# Reading an antibody interface on a RelE/ParE family toxin

Our target is a RelE/ParE family toxin from a type II toxin-antitoxin system of Actinomycetota, possibly just one domain of the protein.

Target sequence: MGRGRGRIAQPLSVTRRVIIRPAAEQDITDAVDWYAGRAPEQIGRFLDELAAAVTRSAESPRLFRTVHREVRRAALRVFPYFVWFVLDDDADLVRVIAVTHYRRDPAVVRSRLEG

Starting antibody Fv: VH: EVKLLESGGGLVQPGGSQKLSCAASGFPIILHKMSWVRQAPGKGLEWIGEILFSGNLTNYTPSLKDKFIISRDNAKNTLYLQMSKVRSEDTALYYCARLHARNPDYWGQGTTLTVSS VL: DIVMTQAAFSNPVTLGTSASISCRSSKSLLDIDGENDLYWYLQKPGQSPQLLIYQASNRASGVPDRFSSSGSGTDFTLRISRVEAEDVGVYYCAQRFEVPYTFGGGTKLEIK

A model of the two together, with the target as the first chain:
């Protein structure tokens, strides 16, 4: 199929690069440690769902509306966790700032942005 | 004790392919982000890329993206770097690394790839 | 990509005195969480790189307190007080603010 009259400028559905912030890396470690004491097979499934949520965030970040300032939130499908992220348009990447259990107070995410 | 051991280097012809391995011990590789970094003779360090989560998300230096493939076998606790269409510029010492933002880095000894010209 | 710039050589230093190594990034490394994504490594002759400083100002575990680092944004300095013979090697700064991660060209520390 040819390209009609020529390429129309469109939002590119491309995978942006992802940076997992240090505090979010620790969040993931803490979650994995919690599951390791319970059922090792759940770790792989948790990490698969986490990767899927991060991938959706990187591919189509604007489908997730902001919930506080620039911060957006994507839920895992089965596991009760949120991926909290910001879109860095200048660097064309997504920054994951937190991975928190559903019951955790969202104030923890805000405190990471205050430094 | 965390240890990383690279292997699979050696002499390869230009245009050829090579697969490097990194055997990890002292930790389950599935739990950590893993990286490859190289150092050409007499040159500095160049980050190649990383693999995250259970192995289904990767980031690469853009110029290497379609040429190098990072993968891992979580059951064998092993990280891989598949290289294709190698050139003399790919001659380097290749390091496997577990890089963390707050925790100690762990680096292997490296394995040398030499691309004959 | 973010370019990290270092001089190839430090001024030669006498054992027991202080040395400073500078690093400049082409883009601010101050991230949304208030942290600077700047890392310092030492590569001793024949060895793998060794992390000295993470997130611009934090010494890695086991690193002597004579190593310190300062700076924010684009300009960073590693300081080594009371330089010892085992400090000889090449010092790299690196950024992890965005992918690809990039290293400076390295600064060789020389002893008089």
């Amino acid at each position: 199929m040819g390209r009609g009259r020529g390429r129309i400028a469109q939002p590119l559905s491309v995978t942006r690069r992802v940076i997992i912030r240090p505090a979010a890396e620790q969040d993931i470690t803490d979650a994995v440690d919690w599951y390791a004491g319970r059922a090792p097979e759940q770790i792989g499934r948790f990490l698969d769902e986490l990767a899927a949520a991060v991938t959706r965030s990187a591919e189509s970040p604007r489908l997730f509306r902001t919930v506080h300032r620039e911060v957006r939130r994507a839920a895992l499908r089965v596991f009760p966790y949120f991926v909290w992220f910001v879109l860095d348009d200048d660097a064309d990447l997504v920054r994951v700032i937190a991975v928190t259990h559903y019951r955790r107070d969202p104030a923890v995410v805000r405190s990471r942005l205050e430094g | 004790e965390v240890k990383l051991l690279e292997s699979g280097g050696g002499l390869v012809q230009p245009g050829g392919s090579q697969k490097l391995s990194c055997a990890a011990s002292g930790f389950p590789i599935i739990l950590h982000k893993m990286s490859w970094v190289r150092q050409a003779p007499g040159k500095g360090l160049e980050w190649i890329g990383e693999i995250l989560f259970s192995g289904n998300l990767t980031n690469y230096t853009p110029s290497l993206k379609d040429k190098f493939i990072i993968s891992r076998d979580n059951a064998k606790n092993t990280l891989y770097l598949q290289m294709s269409k190698v050139r003399s510029e790919d001659t380097a010492l290749y390091y496997c690394a577990r890089l963390h933002a707050r925790n100690p880095d762990y680096w292997g000894q490296g394995t040398t790839l030499t691309v004959s010209s | 990509d973010i370019v990290m710039t270092q001089a190839a050589f430090s001024n030669p230093v006498t054992l027991g005195t202080s040395a400073s190594i500078s690093c400049r990034s082409s883009k601010s490394l101050l991230d949304i969480d208030g942290e600077n994504d700047l890392y310092w490594y030492l590569q001793k002759p024949g060895q793998s790189p060794q992390l000295l400083i993470y997130q611009a100002s934090n010494r890695a575990s086991g690193v002597p307190d004579r190593f310190s680092s300062s700076g924010s944004g684009t300009d960073f300095t590693l300081r080594i007080s009371r330089v010892e013979a085992e400090d000889v090697g090449v010092y790299y700064c690196a950024q992890r603010f965005e992918v690809p991660y990039t290293f400076g060209g390295g600064t060789k520390l020389e002893i008089k």

The site spans strands and helices. The heavy chain meets Val18, Glu25, Val32, Leu47 and Asp48, while the light chain faces Arg17, Arg21, Arg95, Val86 and Leu113. Both reach Pro22.

Antibody residues carry H: or L: and are numbered sequentially along each chain; unprefixed residues belong to the target. Every structure and binding outcome here comes from computation, with nothing measured. Each variant is compared with its parent, the best design so far.

## 1. H:N59P/L:D33E

We begin with H:N59P/L:D33E, which is far less likely to bind, by the model. In the parent, H:Asn59 in CDR-H2 hydrogen-bonds to the Val18 backbone, and L:Asp33 in CDR-L1 forms a salt bridge with Arg21. Proline cannot donate a hydrogen bond, and glutamate shifts the charge outward. The variant has no reliable placement, and either mutation could be responsible.

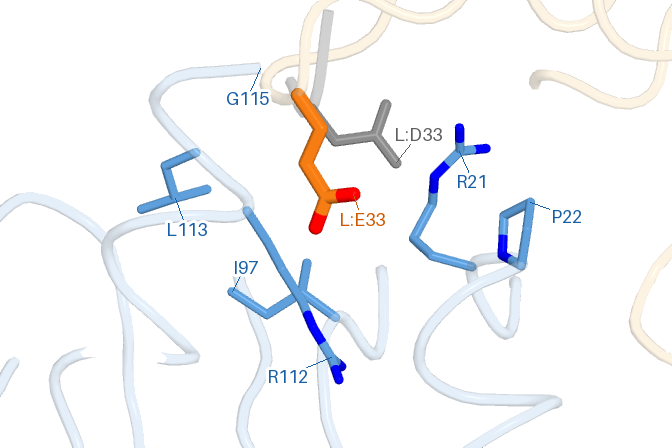
L:D33E near Arg21 and Pro22, overlaid on the parent's pose, with the old side chain gray, the new one orange and target residues blue. These views use one predicted model apiece and draw its polar contacts as dashes; the text goes by what most predictions agree on, which may be fewer bonds.

## 2. H:A101L/L:F97L

With H:A101L/L:F97L, predicted affinity falls sharply. H:Ala101 in CDR-H3 rests on Pro22, its backbone hydrogen-bonding to Glu25. L:Phe97 in CDR-L3 lies against Arg95 and bonds to it through the backbone. Leucine might crowd the first position or lack the flat face suited to the second, but the variant's pose is too uncertain to tell.

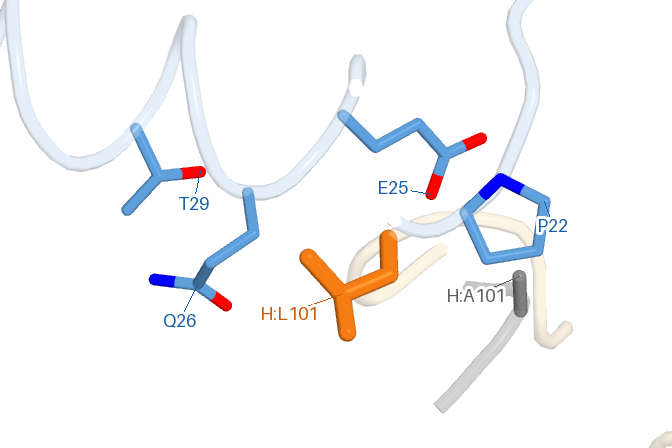
H:A101L overlaid on the parent's pose, beside Pro22, Glu25, Gln26 and Thr29.

## 3. L:D37S

L:D37S scores far below the parent. L:Asp37 in CDR-L1 pairs with Arg21, whereas serine is shorter and uncharged. No dependable complex emerges, suggesting that neighboring aspartates cannot cover for this salt bridge.

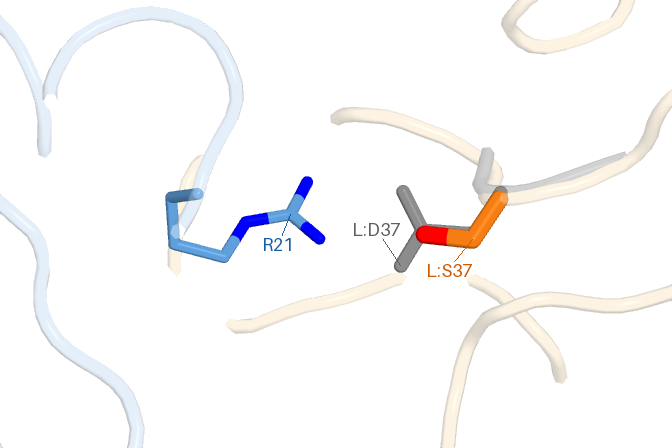
L:D37S beside Arg21, superimposed on the parent's pose.

## 4. H:N56L/L:P100K

H:N56L/L:P100K is expected to be a much weaker binder. H:Asn56 in CDR-H2 hydrogen-bonds to Asp48, which leucine's side chain cannot do. L:Pro100 only grazes Arg17, but lysine could loosen CDR-L3 and bring like charges together. The model finds no convincing pose, and the two effects remain entangled.

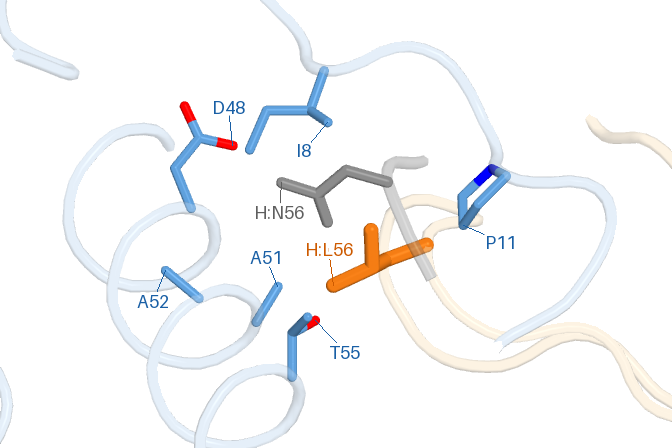
H:N56L with nearby Asp48, Ala51, Ala52 and Thr55.

## 5. H:N59L

Under H:N59L, the modelled interface deteriorates badly. Leucine is roughly asparagine's size but lacks the amide that bonds to the Val18 backbone. The antibody no longer docks reliably, so polarity may matter here.

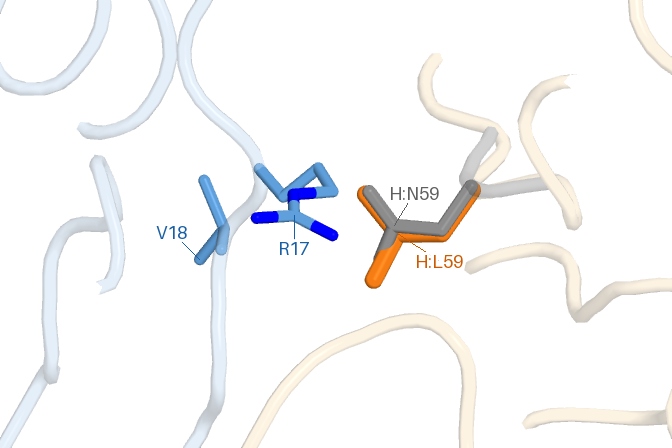
H:N59L laid onto the parent's pose near Arg17 and Val18.

## 6. H:N59Q

H:N59Q also scores far below the parent. Glutamine keeps the amide that faces Val18 but extends it by one carbon, and the pose is again unresolved. Taken with leucine, this suggests that the position needs asparagine's length as well as its polarity.

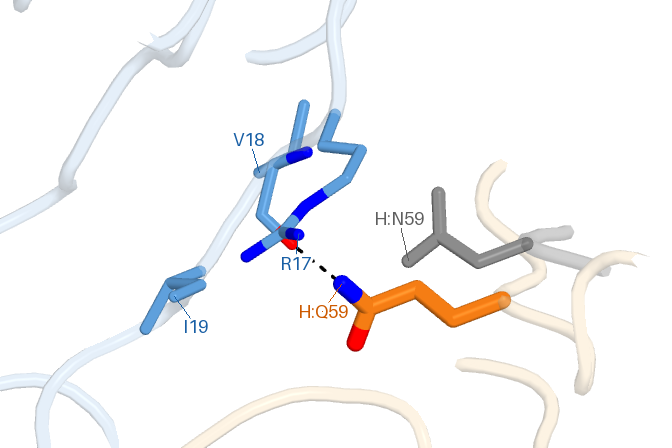
H:N59Q next to Arg17, Val18 and Ile19.

## 7. H:L31V/H:R102E

For H:L31V/H:R102E, predicted affinity rises. The smaller H:Val31 in CDR-H1 still touches Val32, and H:Glu102 in CDR-H3 sits on Pro22 as arginine did. Elsewhere, H:Leu52 gains contact with Ile20. Reversing the charge may suit this arginine-rich site, although neither mutation is tested alone. Both go into the new parent.

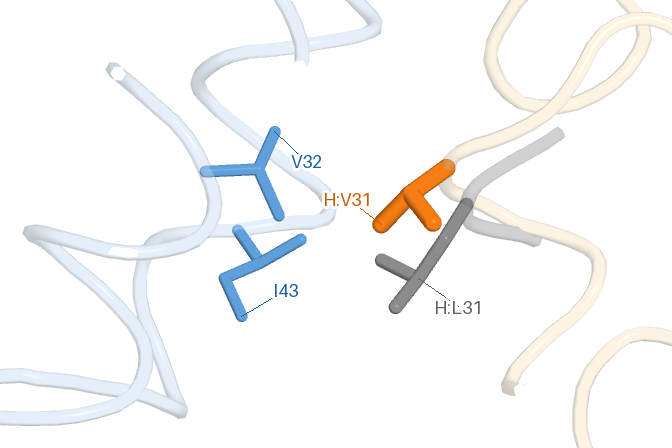
H:L31V alongside Val32 and Ile43.

## 8. L:E98D

With L:E98D, the modelled interface improves. L:Glu98 in CDR-L3 merely brushes Ile19, Ala91 and Leu93, whereas aspartate forms a salt bridge with Arg17. The shorter side chain apparently places the same charge more usefully. H:Leu57 also gains packing on Ala51, while L:Val99 loses its backbone hydrogen bond to Arg17. We carry this mutation forward.

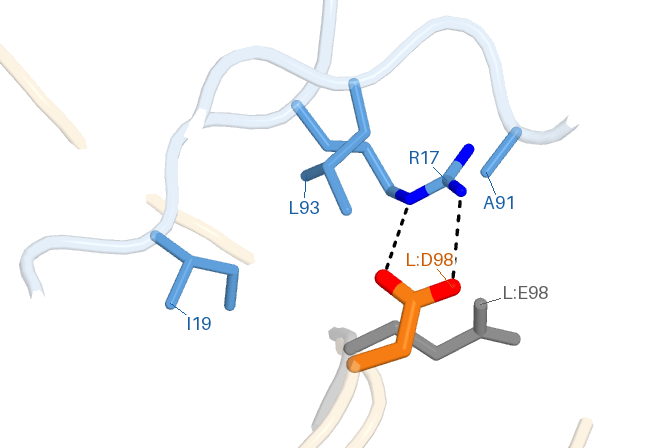
L:E98D among Arg17, Ile19, Ala91 and Leu93.

## 9. L:D31E

L:D31E is less likely to bind, by the model. At this CDR-L1 position, both acids pack against Arg21 and Arg95 and form salt bridges with them. The variant even gains a hydrogen bond from H:Ser54 to Asp48 and packing of H:His100 on Glu25. The contacts do not explain the decline; perhaps the longer side chain fits less comfortably.

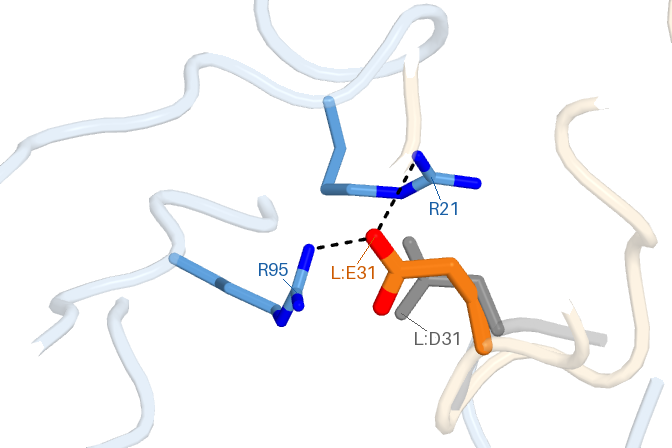
L:D31E with Arg21 and Arg95.

## 10. H:L52E/H:H100F

Predicted affinity drops steeply with H:L52E/H:H100F. H:Glu52 in CDR-H2 retains leucine's contact with Ile20 but brings a negative charge close to Glu25. In CDR-H3, H:His100 has no stable target contact, and phenylalanine only skims Glu25, Gln26 and Thr29. Repulsion or the bulkier ring could contribute, and we cannot separate them.

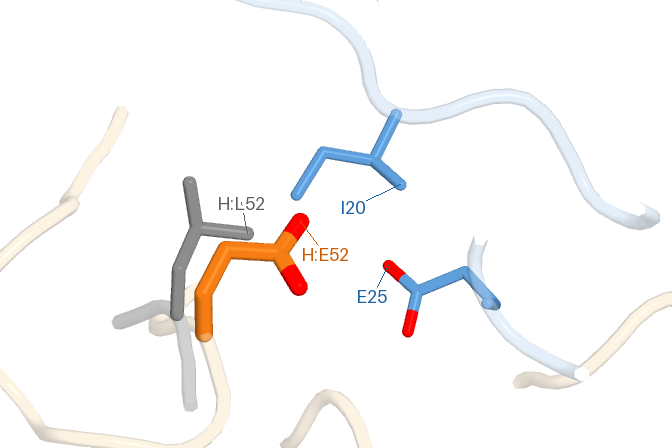
H:L52E near Ile20 and Glu25.

## 11. H:H32Y

H:H32Y scores about level with the parent. Histidine at this CDR-H1 position makes no lasting contact, and tyrosine just reaches Thr29, while H:His100 settles against Glu25. These peripheral contacts seem to add little, so the parent stays.

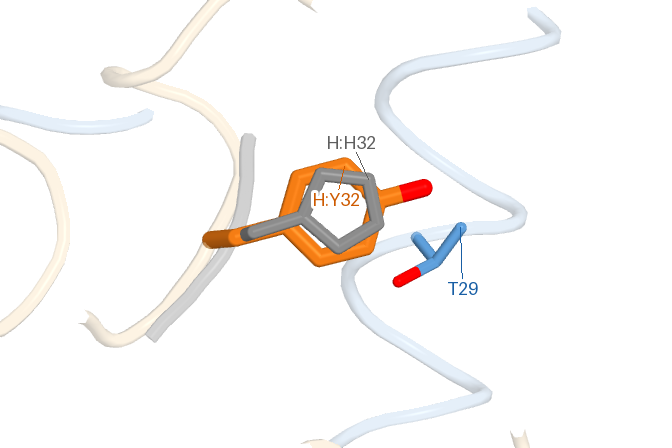
H:H32Y beside Thr29.

## 12. H:L57Y

H:L57Y leaves predicted affinity essentially unchanged. Leucine in CDR-H2 rests on Ala51 and Val54, while tyrosine packs on Val18 instead. H:Asn59 loses its bond to Val18, and L:Gln55 its contact with Pro22. The new packing may offset these losses, and it seems that bond alone may not explain asparagine's importance. We keep leucine.

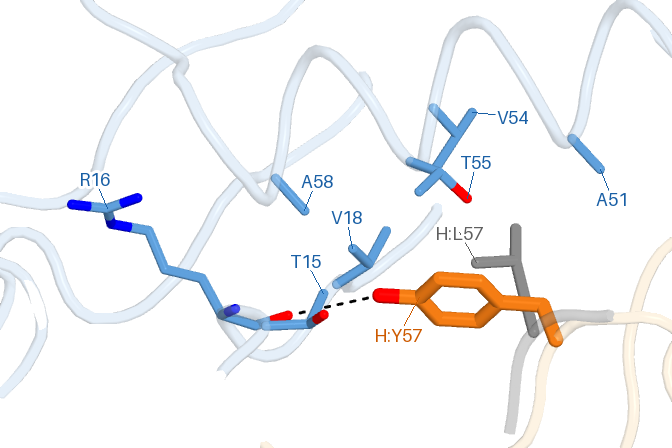
H:L57Y surrounded by residues including Val18, Ala51 and Val54.

## 13. H:L52E/L:D31E

H:L52E/L:D31E is expected to be a far weaker binder. L:Glu31 preserves the interactions with Arg21 and Arg95, but H:Glu52 gives up the Ile20 packing and sits near Glu25. The decline exceeds that of L:D31E alone, suggesting that H:Glu52 adds a cost in this combination.

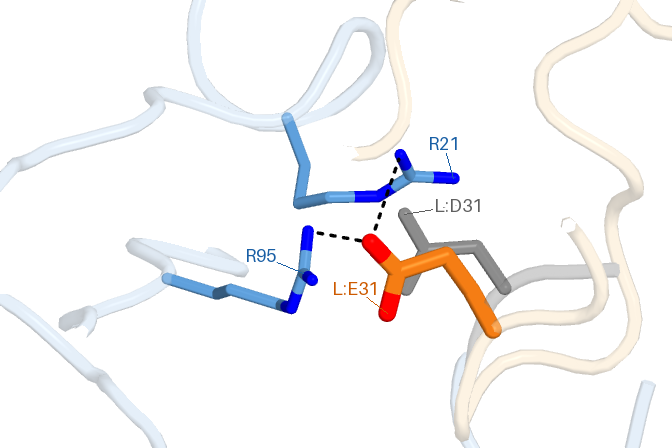
L:D31E shown against Arg21 and Arg95.

## 14. L:D31E/L:I32T

With L:D31E/L:I32T, the modelled interface deteriorates. L:Glu31 again holds both arginines. Next door, L:Ile32 packs on Val86 and Leu113, whereas the smaller, polar threonine only grazes Arg112, Leu113 and Gly115. Elsewhere, H:Leu52 meets Val18, H:His100 meets Glu25, and L:Val99 regains its bond to Arg17. Since L:D31E alone also lowers predicted affinity, threonine's share is unclear.

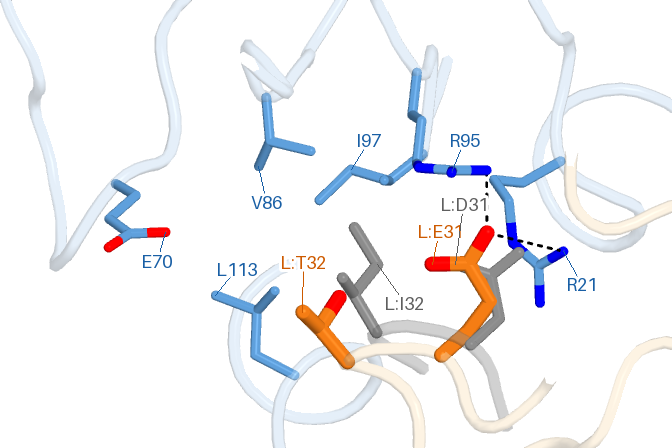
L:D31E/L:I32T with Arg21, Val86, Arg95 and Leu113.

## 15. H:L52E/L:F97Y

H:L52E/L:F97Y scores about the same as the parent, which we retain. H:Glu52 again leaves Ile20 and lies near Glu25, while L:Tyr97 keeps phenylalanine's packing and backbone bond with Arg95. H:Ser54 gains a bond to Asp48, and H:Leu57 loses Ala51. Tyrosine may compensate, or the cost of H:Glu52 may depend on context; the contacts do not decide.

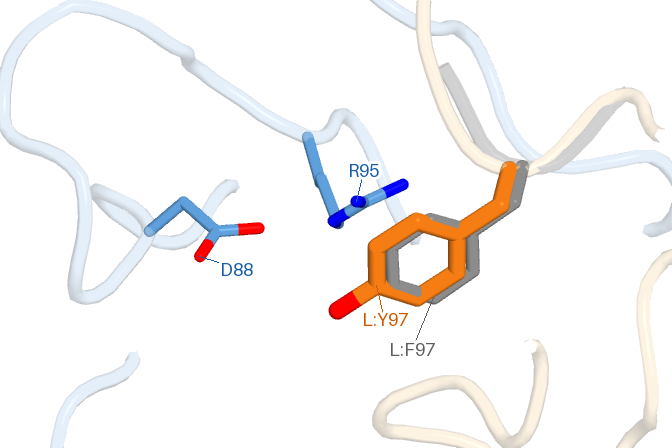
L:F97Y near Asp88 and Arg95.

## What this target wants

The best design is variant 8, carrying H:L31V/H:R102E/L:E98D, and it is expected to be a stronger binder than the start.

Its sequences: VH: EVKLLESGGGLVQPGGSQKLSCAASGFPIIVHKMSWVRQAPGKGLEWIGEILFSGNLTNYTPSLKDKFIISRDNAKNTLYLQMSKVRSEDTALYYCARLHAENPDYWGQGTTLTVSS VL: DIVMTQAAFSNPVTLGTSASISCRSSKSLLDIDGENDLYWYLQKPGQSPQLLIYQASNRASGVPDRFSSSGSGTDFTLRISRVEAEDVGVYYCAQRFDVPYTFGGGTKLEIK

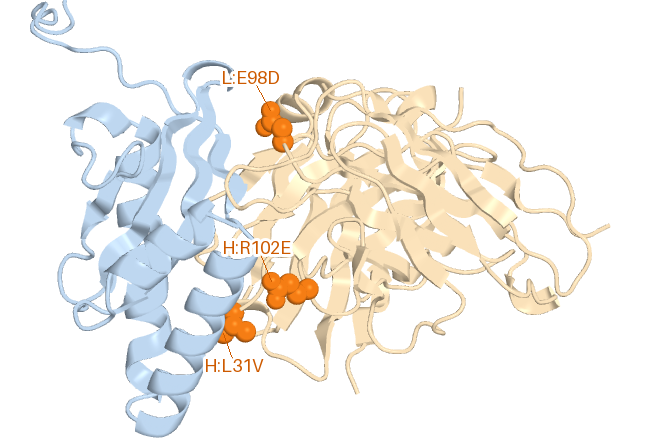
The final complex, with the target pale blue, the antibody pale orange and side chains that differ from the start as orange spheres.

The predictions favor short acidic side chains facing the target's arginines: L:Asp31 at Arg21 and Arg95, L:Asp37 at Arg21, and L:Asp98 at Arg17. L:Asp33 also pairs with Arg21, although it is never changed alone. Opposite the Val18 backbone, the model prefers H:Asn59, and H:Lys33 supplies a positive partner for Glu25.

Around these polar contacts, the favored design packs H:Val31 on Val32, H:Leu52 on Ile20, L:Ile32 on Val86 and Leu113, and an aromatic ring at L:97 on Arg95. A small H:Ala101 and an acidic H:Glu102 cover Pro22. Support for these individual choices is weaker, because they are varied only in pairs.

The predictions argue against lengthening L:Asp31, neutralizing L:Asp37 or replacing H:Asn59, and tyrosine at H:32 or H:57 brings no gain. An acid at H:52, near Glu25, is risky, though tolerated in one combination. Across this site, the modelled interface appears to depend on a side chain's reach as well as its charge.